Side-chain swaps in a nanobody against a bacterial antitoxin

The starting design was a 124-residue nanobody, modelled with all its CDR loops against a helical face of the target, a ribbon-helix-helix domain protein from a bacterial toxin-antitoxin system. Nothing was assayed: the structures and all effects on binding were predicted by a model. Residues are numbered sequentially along each chain, without an antibody numbering scheme.

Target: MDKKKQMIEYMVQDLIEIISETQNLEYENAMNLLYNSEIYNKLLDIETGLYRESPAYVYGLLQDEFNFGHIIQAEM

Starting design: QVKLEESGGGLVQAGGSLRLSCAASERRLSLYLMAWFRQAPGAEREFVAVINVLGTETYYADSVKGRFTISRDNAKVTVYLQMNNLKREDTAVYFCAVGGIGINIFSPEDYAYWGQGTQVTVSS

The predicted pose of the binder on its target:
């Protein structure tokens, strides 16, 4: 069943767009920022459930990782 | 284009309180962390407080801990600073600022957009 994988793919696309807009970054650079994050690894792990959250919420976690050095949702 | 507008400054007696507000002109700024800095005459701009995008984490300068509270309302794209038990050393121009990913949250140079500032004067 690929519905969870599809939800993850939509989340990744939304996150790259948010990063590109907020950071004024080209798509490739926004993509590299996301792919190098621990939040991305957590998103791929279905057990975390991040794929069910809003893009804004997951982006907030991503920003916290880079700005505060921790992932708030690490205990899910 | 992007505008941050502070309000709520003024003259207050020591021990008093003020609440500062800073409204952002664009909705997308709800996806930024929000901070307050201040600058006293003859000094460098110094960090006061910051709140993350989700509103779940805050940091304060040691000099204001326990007296100041930062909060945000993302529906209004607005950040607040509640200042209690004000002291003469709190006299400064207070600036709001917003920042993106991968910044030093304590460094004013890393913040993307700034307000014009609001004066707070604490009299004895």
């Amino acid at each position: 069943m690929d519905k969870k994988k599809q939800m993850i793919e939509y989340m990744v696309q939304d996150l790259i767009e948010i990063i590109s807009e907020t950071q004024n970054l080209e798509y490739e650079n926004a993509m590299n920022l996301l792919y190098n994050s621990e939040i991305y690894n957590k998103l791929l792990d279905i057990e975390t459930g991040l794929y069910r959250e809003s893009p804004a919420y997951v982006y907030g976690l991503l920003q916290d990782e880079f700005n505060f050095g921790h992932i708030i949702q690490a205990e899910m | 284009q992007v505008k941050l507008e502070e309000s709520g400054g003024g003259l207050v007696q020591a021990g008093g309180s003020l609440r500062l507000s800073c409204a952002a002109s664009e909705r997308r700024l709800s996806l930024y962390l929000m901070a307050w800095f201040r600058q006293a005459p003859g000094a460098e701009r110094e960090f006061v407080a910051v709140i993350n995008v989700l509103g779940t984490e805050t940091y304060y300068a040691d000099s204001v801990k326990g007296r100041f509270t930062i909060s945000r309302d993302n529906a209004k794209v607005t950040v607040y600073l509640q200042m209690n038990n004000l002291k003469r050393e709190d006299t400064a121009v207070y600036f709001c600022a917003v920042g993106g990913i991968g910044i030093n949250i304590f460094s004013p140079e890393d913040y993307a957009y700034w307000g014009q500032g609001t004066q707070v004067t604490v009299s004895s």

CDR1 lay against the target's T22, Y59, Q63 and F68. CDR2 covered the target helix from Y57 to D64 and reached F68, with the binder's N52 hydrogen-bonded to D64. CDR3 made backbone hydrogen bonds to the target's N67 and set I101 among the target's Q23, L33, Y59, L62, Q63 and F66. Every swap below was made in the binder, on the best design so far.

1. The first mutant was Y32F+V53I. In CDR1, Y32 had rested on the target's T22 and hydrogen-bonded to its backbone; in CDR2, V53 had touched the target's G60 and Q63. With these swaps, the binder was expected to bind more tightly, and both were carried forward. F32 stayed on T22 without the hydrogen bond, while I53 also reached the target's Y59. The binder's G100 gained a backbone hydrogen bond to Q63, as L31 lost its own and left T22. Extra nonpolar packing may have outweighed the losses, though neither swap was tested alone.

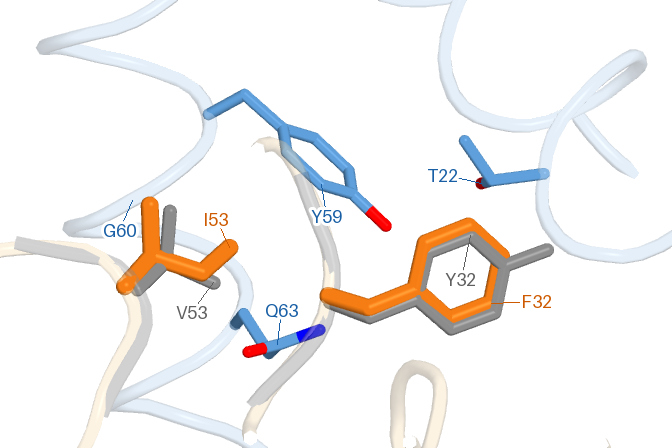
Y32F+V53I beside the target's T22, Y59, G60 and Q63, with old side chains gray, new ones orange and target residues blue. Dashes in these pictures mark polar contacts in a single prediction; the text goes by what most predictions agree on, which may be fewer bonds.

2. I105V shortened a CDR3 side chain that lay on the target's F68. The substitution enhanced predicted affinity and was kept. Valine retained F68 and also touched the target's N67, so the smaller branched side chain perhaps let the loop sit closer to the helix.

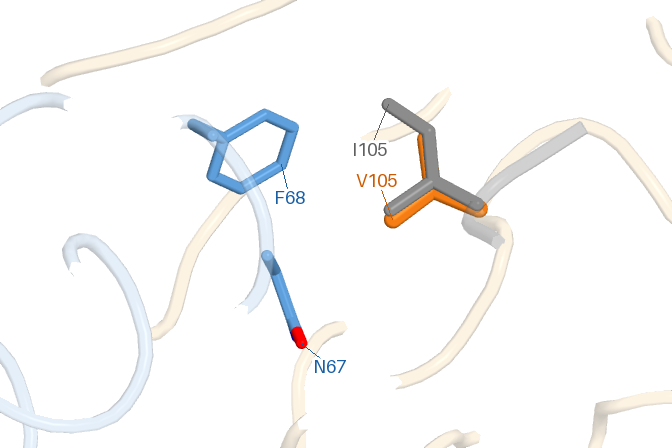
I105V with the target's N67 and F68.

3. L33Y+T56R changed CDR1 and CDR2. The binder's L33 had contacted the target's Q63 and N67, with a backbone hydrogen bond to Q63, while T56 only grazed D64. Given this pair, the binder was predicted to bind far worse, and the mutant was dropped. Y33 added contact with F68 and a hydrogen bond to D64 but lost the bond to Q63, and R56 just brushed the target's Y57. The binder's N52 came off F68, and L54 off L61. The added bulk may have displaced CDR2, though either swap could have been responsible.

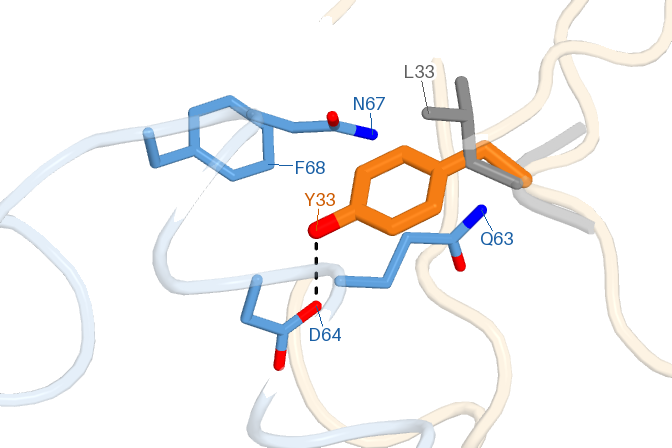
L33Y among the target's Q63, D64, N67 and F68.

4. G102I put a branched side chain on a CDR3 glycine whose backbone hydrogen-bonded to the target's N67. With it, the binder was expected to bind far less tightly, so glycine stayed. No reliable pose emerged. The loop probably needed either the close approach or the unusual backbone angles that glycine allows.

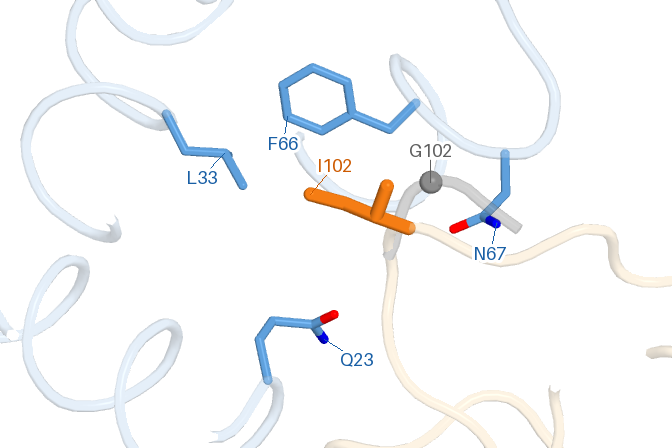
G102I near the target's Q23, L33, F66 and N67.

5. I53L moved the branch point of the side chain lying on the target's Y59, G60 and Q63. The substitution was about neutral for predicted affinity, and isoleucine was retained. Leucine touched the same residues. In the binder's CDR1, the backbone hydrogen bond to Q63 passed from L33 to L31, and both gave up some packing. The site seemed to accept either isomer.

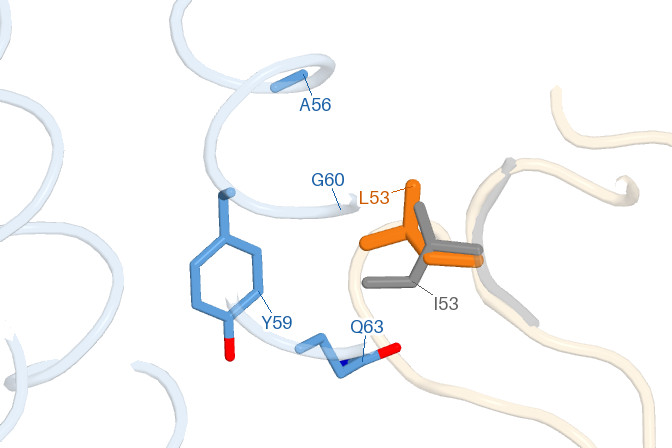
I53L against the target's A56, Y59, G60 and Q63.

6. L54S placed a small polar residue where a CDR2 leucine had covered the target's Y57, G60 and L61. Given serine, the binder was predicted to bind worse, and the swap was discarded. S54 made no lasting contact. Since the target's G60 has no side chain, it presumably left a hollow that leucine could fill and serine could not.

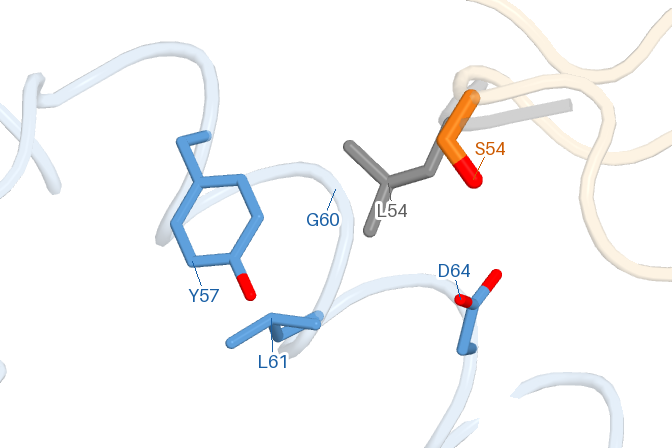
L54S facing the target's Y57, G60, L61 and D64.

7. L31W enlarged a CDR1 residue that by then sat on the target's A56 and Y59. With tryptophan, the binder was expected to bind much less tightly, and leucine was kept. W31 held those contacts and added the target's I18 and T22, but over in CDR3, I103 lost its backbone hydrogen bond to N67. The large ring may have shifted the whole binder, gaining surface locally at the expense of the fit elsewhere.

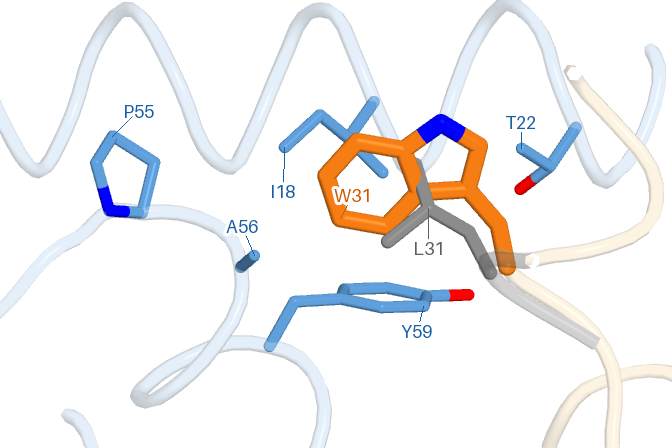
L31W with the target's I18, T22, P55, A56 and Y59.

8. I53L+G99Q revisited the isoleucine on the target's Y59, G60 and Q63 and changed a CDR3 glycine that skimmed Q63. The pair left predicted affinity about the same and was not adopted. L53 kept the same partners, CDR1 rearranged much as in mutant 5, and Q99 only brushed Q63 and N67. As I53L alone had been neutral, the glutamine appeared to be tolerated without contributing.

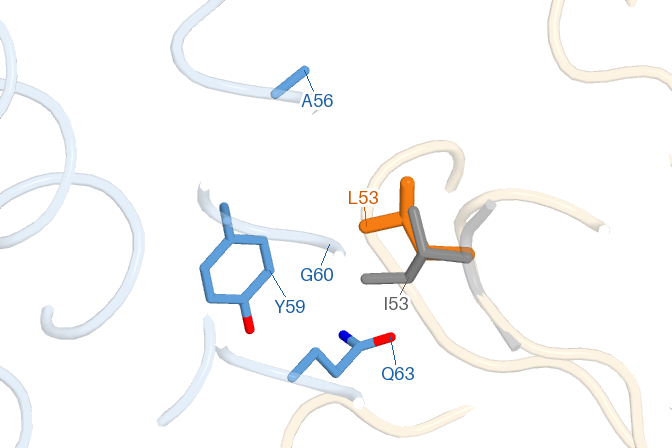
I53L beside the target's A56, Y59, G60 and Q63.

9. G102W returned to the glycine whose backbone bonded to the target's N67. Given tryptophan, the binder was predicted to bind far worse, and the swap was rejected. Again the model found no convincing pose. The same result from a branched and an aromatic residue suggested little room in this turn, although small side chains went untested.

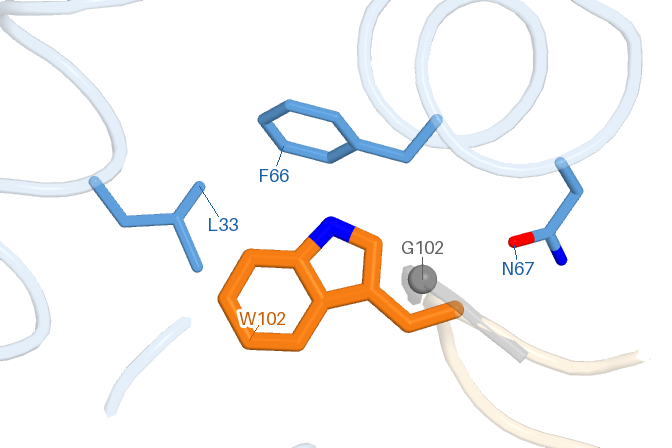
G102W near the target's L33, F66 and N67.

10. E57I replaced a CDR2 glutamate that had no consistent target contact. With isoleucine, the binder was expected to bind more tightly, and this became the best design so far. I57 settled against the target's D64 and F68, and the binder's Y59 gained a hydrogen bond to E75. The swap plausibly helped both by removing a negative charge near D64 and by extending the nonpolar cover over F68.

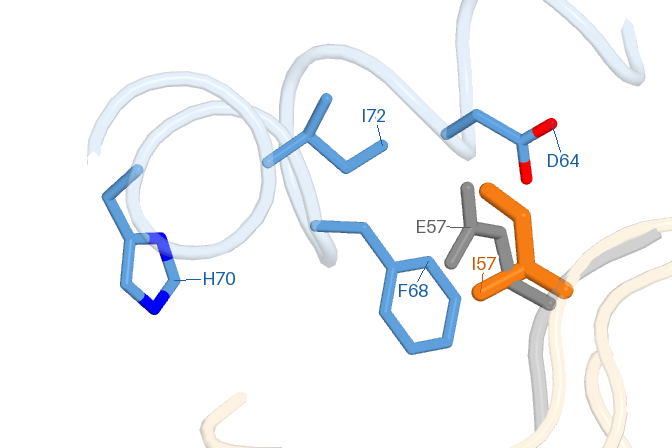
E57I with the target's D64, F68, H70 and I72.

11. L33P+L54V altered two binder leucines. L33 had a backbone hydrogen bond to the target's Q63 and now leaned on F68, while L54 covered the target's Y57, G60 and L61. The substitutions sharply reduced predicted affinity and were set aside. The complex could not be modelled with confidence. Proline lacks an amide hydrogen and constrains the backbone, and valine has less reach than leucine; either might have mattered.

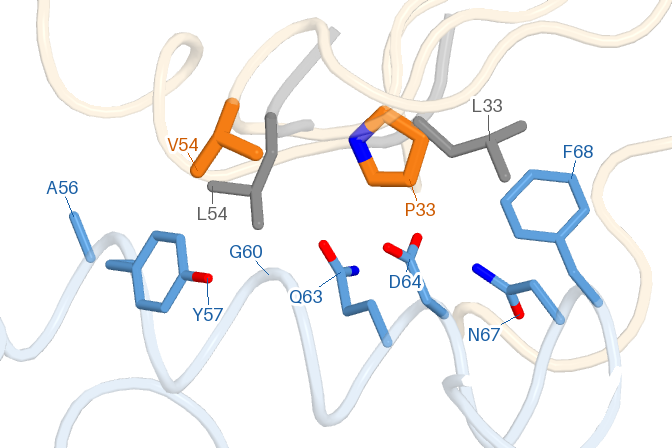
L33P+L54V along the target's Y57, G60, Q63, D64, N67 and F68.

12. N52T+Y59F changed two hydrogen-bonding side chains in CDR2. N52 had bonded to the target's D64 and touched F68; the binder's Y59 had bonded to E75 and lain on F68 and I71. Given both swaps, the binder was predicted to bind far worse, and neither was kept. No trustworthy pose remained. Threonine may have been too short to reach D64, and phenylalanine had no hydroxyl for E75, but their effects could not be separated.

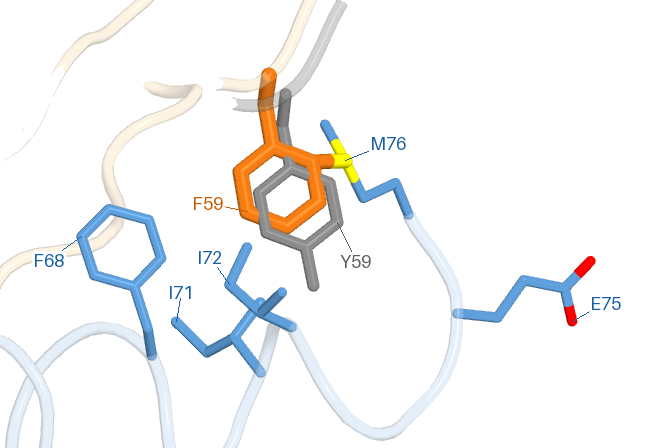
Y59F beside the target's F68, I71, I72, E75 and M76.

13. T56I made a nonpolar residue of the CDR2 threonine that glanced off the target's D64. With it, the binder was expected to bind less tightly, so threonine stayed. I56 found no regular partner. The contacts explained little here; threonine may simply have suited the exposed loop better.

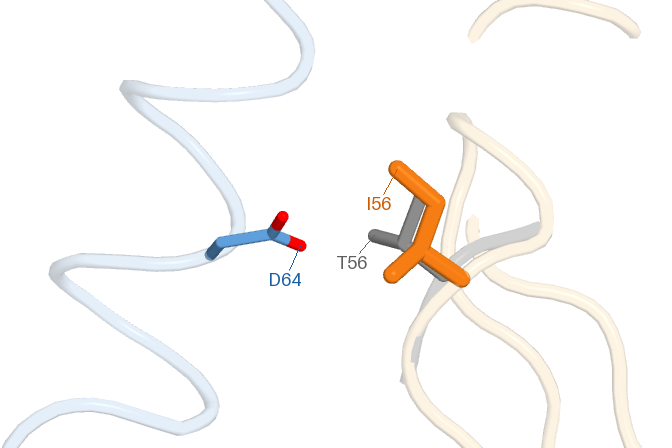
T56I and the target's D64.

14. I53F+I57L exchanged two CDR2 isoleucines, the first on the target's Y59, G60 and Q63, the second on D64 and F68. The substitutions greatly reduced predicted affinity and were dropped. L57 kept the same partners. F53 left the target's Y59 for A56 and made a backbone hydrogen bond to Q63. The binder's L31 moved from A56 to T22 and bonded to Q63 in place of L33, while L54 lost L61. This looked like crowding by the ring, though L57 could not be excluded as a cause.

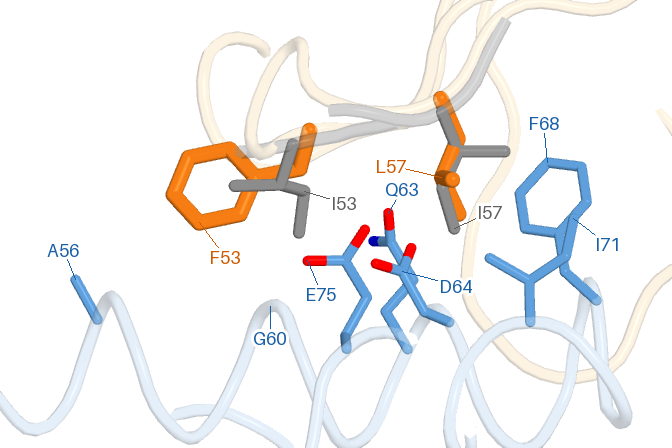
I53F+I57L with the target's A56, G60, Q63, D64 and F68.

15. G99S+F106Y added hydroxyl-bearing side chains to CDR3, where G99 had skimmed the target's Q63 and F106 had rested on I71. Given these swaps, the binder was predicted to bind much worse, and the mutant was discarded. S99 still only grazed Q63, but Y106 lost steady contact. The binder's V50 also left F68, and its Y59 lost both I71 and the bond to E75. Losses clustered around I71, and position 99 had tolerated glutamine, which cast suspicion on the tyrosine without isolating it.

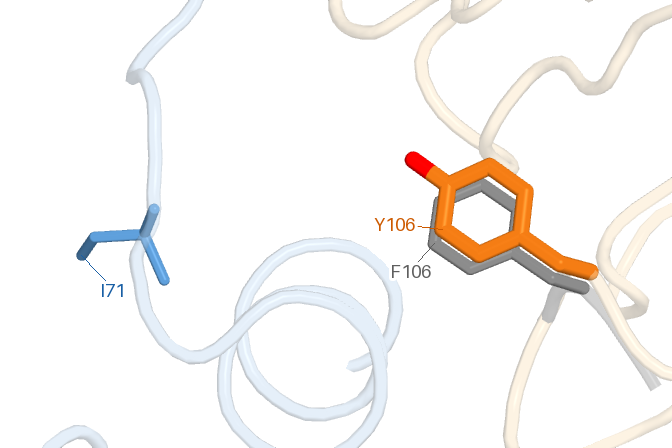
F106Y next to the target's I71.

16. I57Y+I101R replaced the CDR2 isoleucine on the target's D64 and F68, and the CDR3 isoleucine nestled among the target's Q23, L33, L62, Q63 and F66. With both, the binder was expected to bind far less tightly, and they were not adopted. The model gave no dependable pose. Burying arginine's charge in a largely nonpolar pocket would be costly, but the bulkier tyrosine may also have contributed.

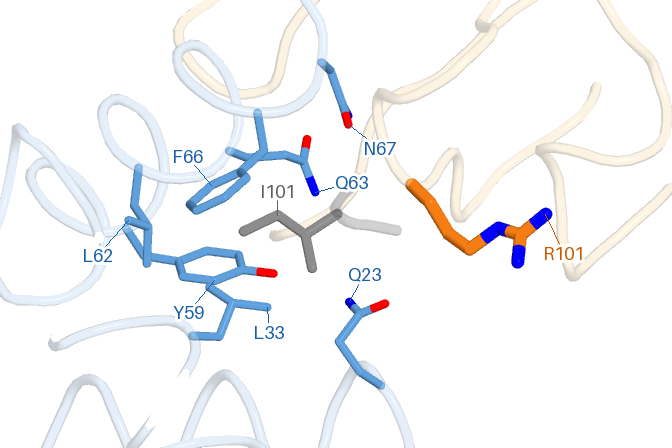
I101R laid onto the earlier design's pose, among the target's Q23, L33, Y59, L62, Q63, F66 and N67.

The best design overall was mutant 10, carrying Y32F+V53I+E57I+I105V. It had a confidently modelled interface and was predicted to bind far better than the starting design.

Final design: QVKLEESGGGLVQAGGSLRLSCAASERRLSLFLMAWFRQAPGAEREFVAVINILGTITYYADSVKGRFTISRDNAKVTVYLQMNNLKREDTAVYFCAVGGIGINVFSPEDYAYWGQGTQVTVSS

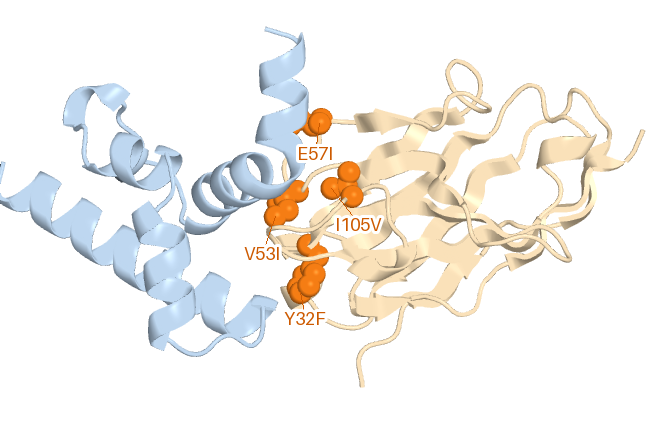
The whole final complex, with the target pale blue, the binder pale orange and side chains that differ from the start as orange spheres.

For this target, the predictions favored medium-sized nonpolar side chains along the helical face: on the binder, leucine at 31, isoleucine or leucine at 53 and leucine at 54 over the target's A56 to Q63, and isoleucine at 57 and valine at 105 on its F68. The best design also kept F32 on the target's T22, F106 on I71 and I101 in the pocket by L62 and F66. Its polar anchors were the binder's N52 to D64, Y59 to E75, the L33 backbone to Q63 and the CDR3 backbone to N67, with glycine preferred at 102. Several of these binder residues were changed only in pairs, so their individual importance remained uncertain. The predictions argued against bulk at 31 or 102, serine at 54, isoleucine at 56 and glutamate at 57, and against extra contacts gained at the cost of the backbone hydrogen bonds to N67.